The target is the bacterial transcription elongation factor GreB.

Target sequence: MSDDEDDDEGPPGLPAGTPFYMTPAGQAELVAELRRLWSEERPKVVEVVSWAAGLGDRSENADYQYGKRRLREIDRRVRFLRKRLERVQVVDPARTPKRDQVFFGATVTYARADDTEVTVTIVGVDEADSARHRISWVSPVARALLGARVGDLRRLRMPQGAEEIEVLAIAYPEP

Starting minibinder: MSARERLEELVRELYRAWPEARDSVDASTAARYRAIKAAVRRGEYGESLETFERRVRRLLRHLRGR

The predicted pose of the binder on its target:
Amino acid sequence: MSDDEDDDEGPPGLPAGTPFYMTPAGQAELVAELRRLWSEERPKVVEVVSWAAGLGDRSENADYQYGKRRLREIDRRVRFLRKRLERVQVVDPARTPKRDQVFFGATVTYARADDTEVTVTIVGVDEADSARHRISWVSPVARALLGARVGDLRRLRMPQGAEEIEVLAIAYPEP
Amino acid sequence: MSARERLEELVRELYRAWPEARDSVDASTAARYRAIKAAVRRGEYGESLETFERRVRRLLRHLRGR
Repeated sequence: MSDDEDDDEGPPGLPAGTPFYMTPAGQAELVAELRRLWSEERPKVVEVVSWAAGLGDRSENADYQYGKRRLREIDRRVRFLRKRLERVQVVDPARTPKRDQVFFGATVTYARADDTEVTVTIVGVDEADSARHRISWVSPVARALLGARVGDLRRLRMPQGAEEIEVLAIAYPEP
Repeated sequence: MSARERLEELVRELYRAWPEARDSVDASTAARYRAIKAAVRRGEYGESLETFERRVRRLLRHLRGR
């Protein structure tokens, strides 16, 4: 983790003051992670470190060294989660008023120029997960899709080039 | 055959396929059809006729179970 991480700034690459949008599910996941780290994992690691330290000296046994490193990792993550959770703006996709347009929280299926179909869900920057097909709302793909309706052609601009994509479907959770 | 003529034939083929498919497609597929139909009516084919042609072919394949 770098000291240049932007505790006082919005999402990376956007103007200061840009909100940290997050779905209710994303907020719940961060709250659950915070609770698990603080209430479950950290106490266990503290006990291991205390036990290892109590063996007489710090002659650098592996349990003591690993435990100390893990505590620092946990404390950094807990600090980050607490700060981020104070700053998120929760947007519930089930309450989207114009469900025929792509907004935050939409699941969008689109066709690439080579006819490959891709399905993504537009989420907050803290919720991005390529394995689950979740893309940040500030990503180039999300920016190309925001505001679109089914059937629209949009230009996706990437550093390696541009292509047209077609919006094939838009879905939101049931209200 | 010119690109425009080929596109016009594909559009006619789509229009012929639509009545047989319309009762079995979901709302998104119907919206795609309406978008193509409106674009043809207005003469608005996007960046190129080739891109629009792919759009029409894609819907045709979907209607035919590809």

All structures and binding outcomes here are computed predictions, and none has been measured in the lab.

The first candidate is S28L, on the binder's second helix, where the serine rests against the target's A169. The mutation is computed to be strongly unfavorable, so the starting design remains the reference, the best design so far and the basis for the next candidate. With leucine, the binder can no longer be placed reliably on GreB. A branched, nonpolar side chain may fit this spot poorly.

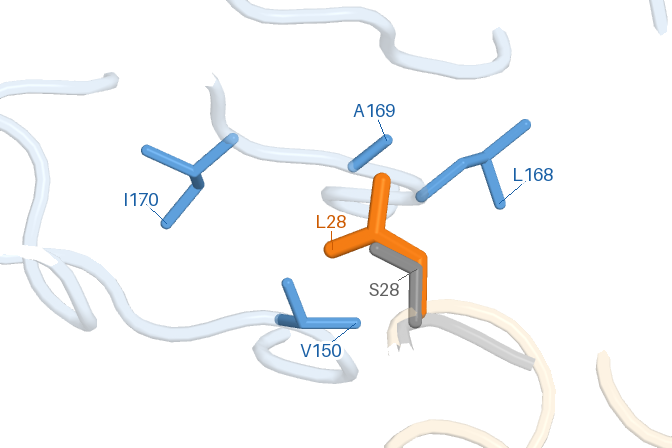
S28L laid onto the earlier pose, with the old side chain gray, the new one orange and target residues V150, L168, A169 and I170 blue. Each close-up shows one of several predicted models, with close polar atoms joined by dashes; the text counts only contacts that most of the models share.

S28Q replaces the same serine beside the target's A169 with glutamine. This is computed to be favorable and becomes the reference. Q28 keeps the A169 contact, reaches the target's V150 and hydrogen bonds to the backbone of its I170. That reach and polar tip seem to outweigh losses elsewhere: binder R32 gives up a salt bridge to target E166, and binder T51 eases away from target E164.

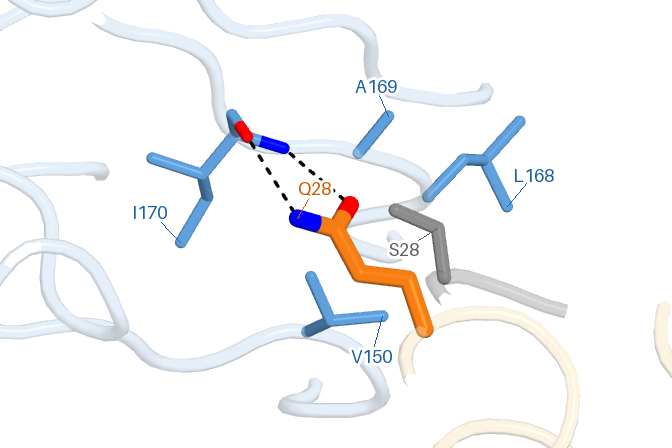
S28Q with target residues V150, L168, A169 and I170.

H62K changes a histidine on the third helix that has no lasting contact with GreB. The effect is computed to be about neutral, and the reference keeps its histidine. Lysine does not engage the target either, which probably explains the indifference.

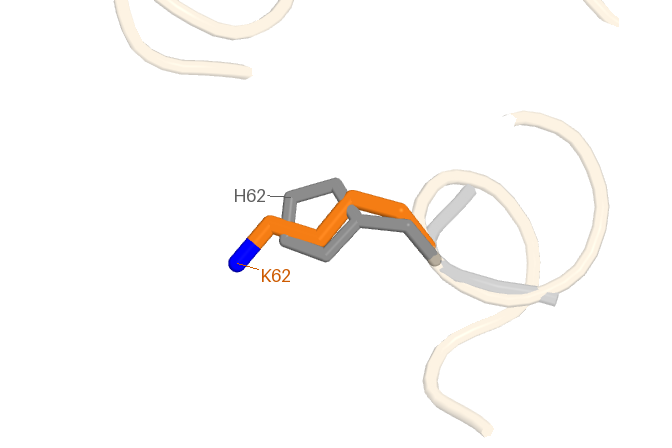
H62K, with no target residue near enough to be drawn.

On the same helix, R55T replaces an arginine that hydrogen bonds to the target's G151 backbone, lies against L153 and E166, and forms a salt bridge with the latter. The candidate is computed to be unfavorable and is set aside. Threonine touches only E166, apparently too short to span the site and lacking the charge to pair with it. Binder R32 and T51 regain their earlier contacts, while binder R54 loses its hydrogen bond to the target's A113 backbone.

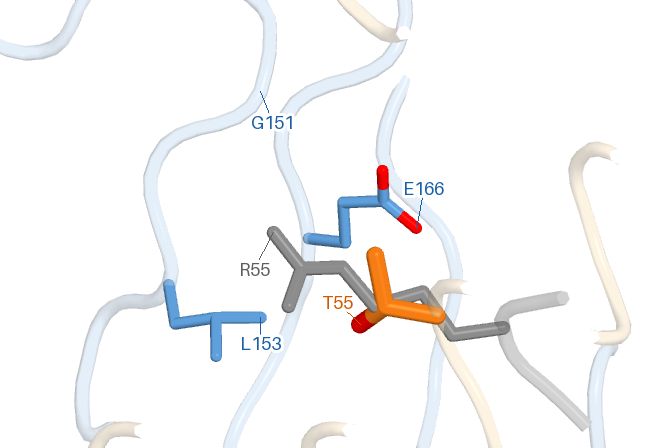
R55T with target residues G151, L153 and E166.

Q28A trims the glutamine that touches the target's V150 and A169 and bonds to its I170 backbone. Alanine is computed to be unfavorable, so Q28 stays. Only the V150 contact survives, which supports the idea that glutamine's length and hydrogen bond both contribute.

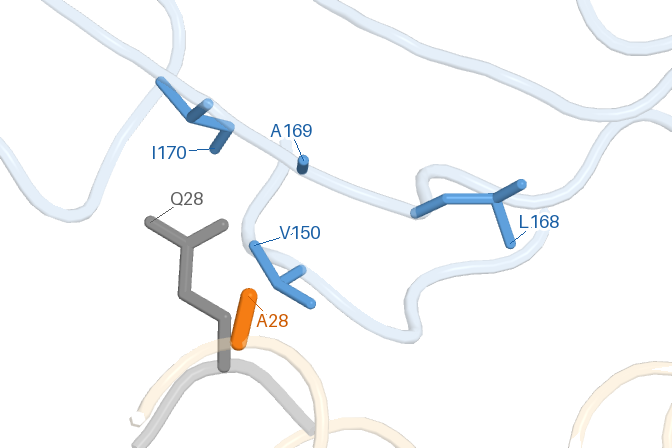
Q28A with target residues V150, L168, A169 and I170.

Next comes E47R/R54K/R55E/R58V. In a binder loop, E47 pairs with the target's R155 and bonds to its E164 backbone. Binder R54 and R55 hold the target backbone at A113 and G151, while binder R58 lies against target A111 and L168 and forms salt bridges with D115 and E166. Together the mutations are computed to be strongly unfavorable, and none is kept. No trustworthy binding arrangement emerges. The charge reversals at 47 and 55 could turn attraction into repulsion, but the blame cannot be assigned to any single change.

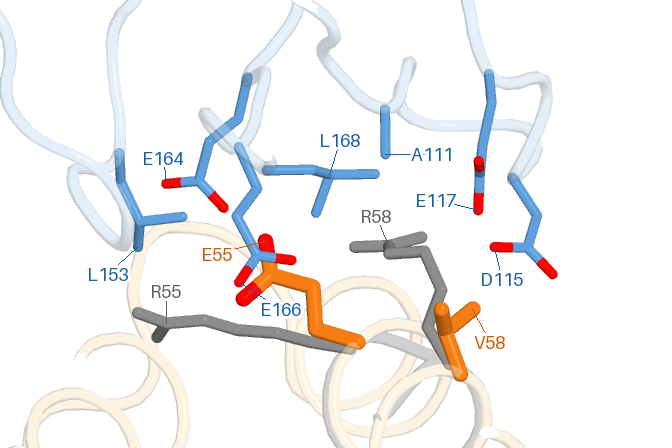
R58V and R55E laid onto the earlier pose, with target residues including D115, L153, E166 and L168.

Back on the second helix, R32H swaps out an arginine that leans on the target's V150 and L168. The swap is computed to be highly unfavorable and is dropped. The binder's position becomes uncertain. Arginine's long, flexible stem can cover nonpolar residues, a job that a short side chain with a rigid ring may be unable to do.

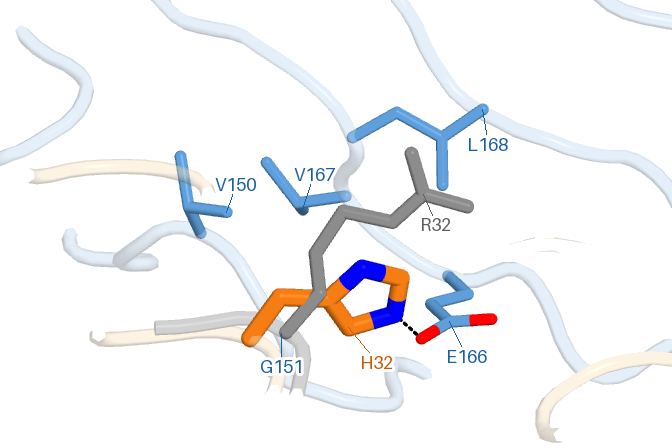
R32H with target residues V150, G151, E166, V167 and L168.

E47D shortens the loop glutamate, which pairs with the target's R155 and bonds to the backbone of its E164 while sitting close to that residue's negative charge. Aspartate is computed to be favorable, and the reference now carries S28Q/E47D. D47 retains the salt bridge and still sits against E164, but the backbone hydrogen bond is gone. The contacts do not explain the gain, though a shorter side chain might cost less to hold in place.

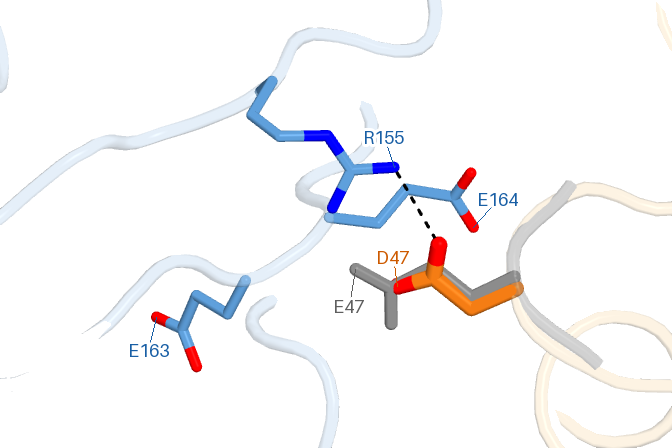
E47D with target residues R155, E163 and E164.

R55K keeps the positive charge at the position touching the target's G151, L153 and E166. It is computed to be unfavorable, and arginine remains. Lysine makes the same kinds of contact, including the backbone hydrogen bond and salt bridge, and binder T51 gains contact with target E164. The contacts thus offer no clear cause. Perhaps arginine's broad, flat head serves these partners with better geometry.

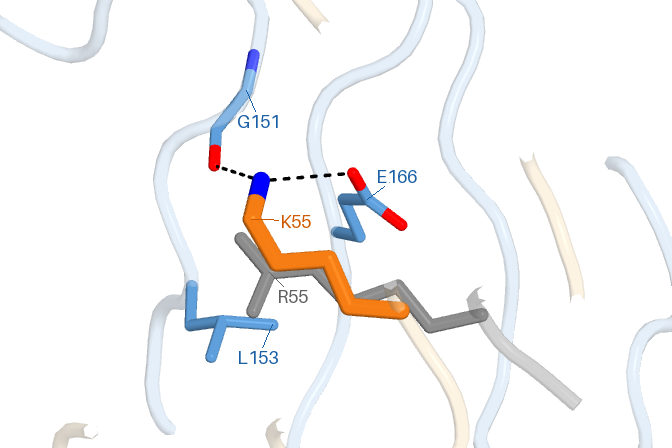
R55K with target residues G151, L153 and E166.

R58K makes the same exchange at the arginine that bridges the target's D115 and E166 and rests on its A111 and L168. Here the change is computed to be strongly unfavorable, leaving the reference as it is. The model finds no convincing way to dock this candidate. Arginine can donate hydrogen bonds in several directions across a wide head, and lysine's compact amine may be unable to link both acids.

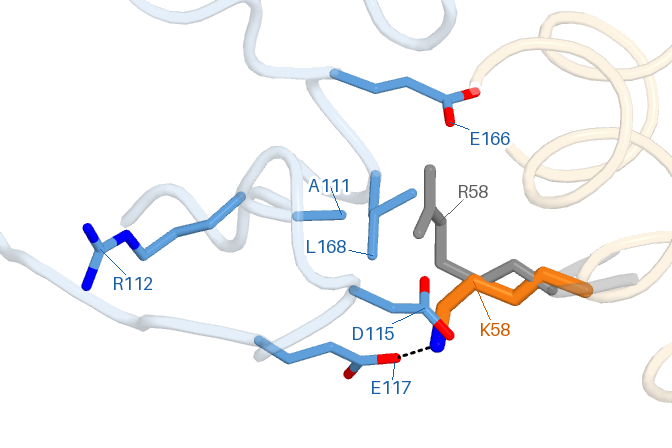
R58K with target residues A111, R112, D115, E117, E166 and L168.

Q28W puts tryptophan in place of the glutamine, which in the current reference touches the target's V150 and bonds to its I170 backbone. The result is computed to be very unfavorable, so glutamine is retained. The ring contacts V150 and A169 but makes no bond to I170. Elsewhere, binder R32 recovers its salt bridge with target E166, and the backbone of binder D47 bonds to target E164. As with leucine, nonpolar bulk seems a poor substitute for a slender hydrogen-bonding side chain.

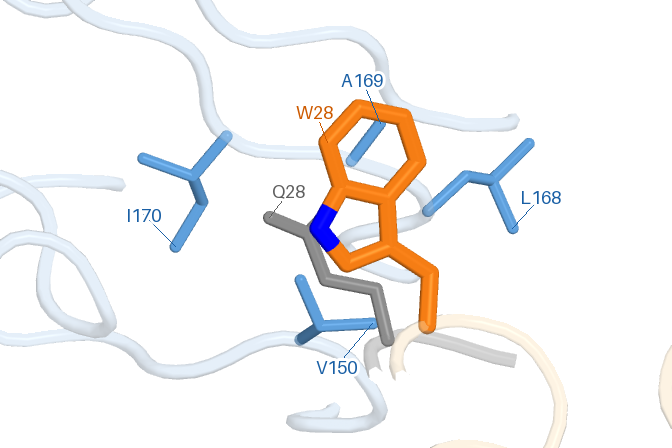
Q28W with target residues V150, L168, A169 and I170.

R32W brings tryptophan to the arginine position over the target's V150 and L168. This candidate is computed to be strongly unfavorable and is discarded. Like the histidine version, it has no dependable placement on GreB. With small and large rings both failing, the site appears to prefer arginine's flexible shape, its charge, or both.

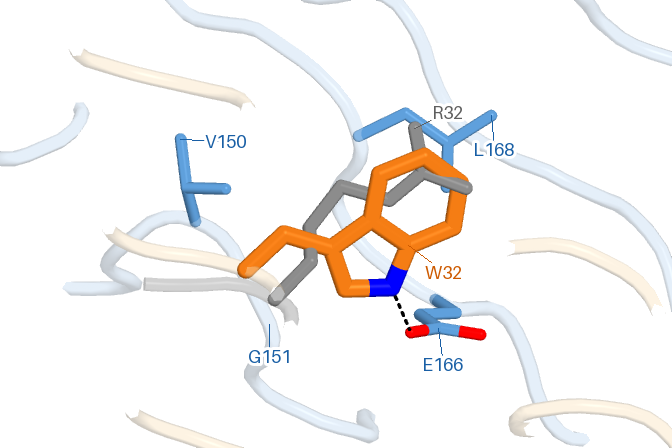
R32W with target residues V150, G151, E166 and L168.

A31M/A35Y/R54W/R55Y alters both contacting helices. The binder's A31 and A35 sit against the target's V150 and G151, respectively, while its R54 and R55 bond to the target backbone and R55 also pairs with target E166. The combination is computed to be highly unfavorable and goes no further. Its bound arrangement is unresolved. Crowding at the alanine sites and loss of the arginine contacts are both plausible causes that this candidate cannot separate.

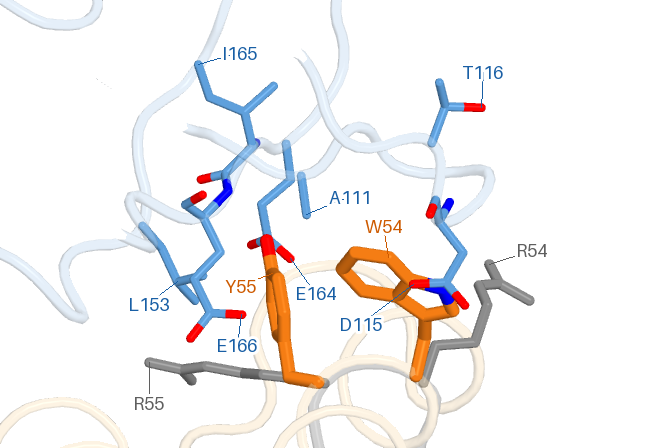
R55Y and R54W laid onto the earlier pose, with target residues including A111, D115, L153, E164 and E166.

G46D adds an acidic side chain to a loop glycine that only grazes the target's E164. The addition is computed to be strongly unfavorable, and glycine stays. D46 forms no persistent contact with GreB, so the contacts say little about why. The loop may need glycine's backbone freedom, or another negative charge may be unwelcome near E164.

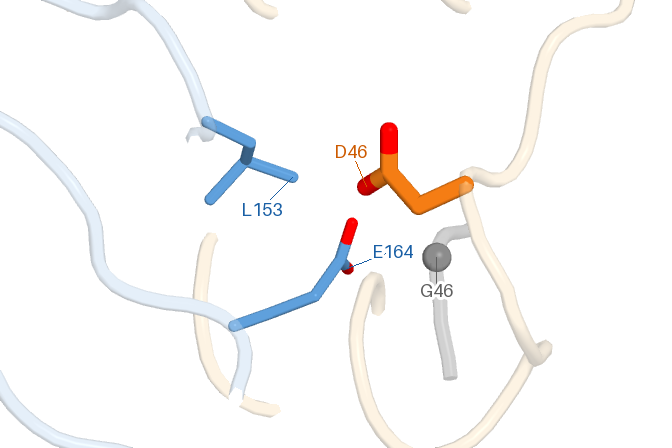
G46D with target residues L153 and E164.

L10A/D23G/A38E/T51S is spread across the binder. L10 on the first helix, D23 in a loop and A38 on the second helix have no stable contact with GreB, and T51 on the third helix just brushes the target's E164. The set is computed to be favorable and becomes the reference. The first three positions still do not engage the target, S51 remains marginal, and the backbone of binder D47 gains a hydrogen bond to target E164. A subtle shift in the fold or loop could be responsible, but no single mutation can take the credit.

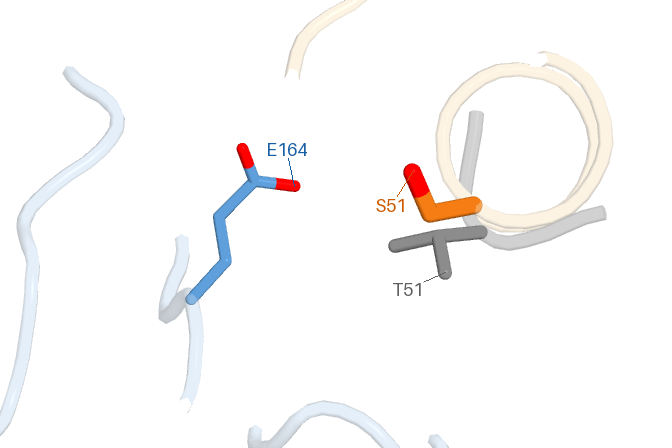
T51S with target residue E164.

That candidate is the best design overall. It carries L10A/D23G/S28Q/A38E/E47D/T51S and is computed to be far more favorable than the start, with a confidently predicted interface.

Final sequence: MSARERLEEAVRELYRAWPEARGSVDAQTAARYRAIKEAVRRGEYGDSLESFERRVRRLLRHLRGR

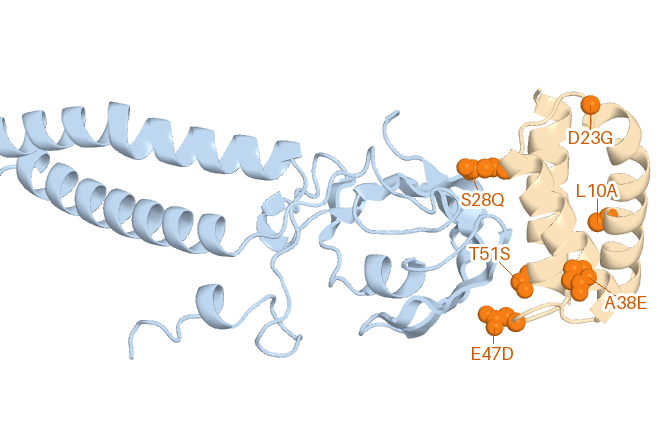
The final complex, with GreB pale blue, the binder pale orange and the side chains that differ from the start as orange spheres.

The predictions favor a binder that meets GreB's acidic strand residues with arginines from its third helix. Binder R58 links target D115 and E166, and binder R55 joins target E166 to the G151 backbone. Charge alone appears insufficient, since lysine is computed to be unfavorable at both positions. Binder R54 and R61 add contacts to the target's A113 backbone and D115, respectively, though neither is tested alone.

On the second helix, the predictions favor glutamine at 28, long and polar enough to reach the target's I170 backbone, and arginine at 32 lying across the target's V150 and L168. Alanines at 31 and 35 complete that face. In the loop, they favor glycine at 46 and aspartate at 47, paired with the target's R155. The changes to avoid are nonpolar residues at 28, rings at 32, aspartate at 46, replacement of the arginines at 55 or 58, and combinations that reverse charges or add bulk across the interface.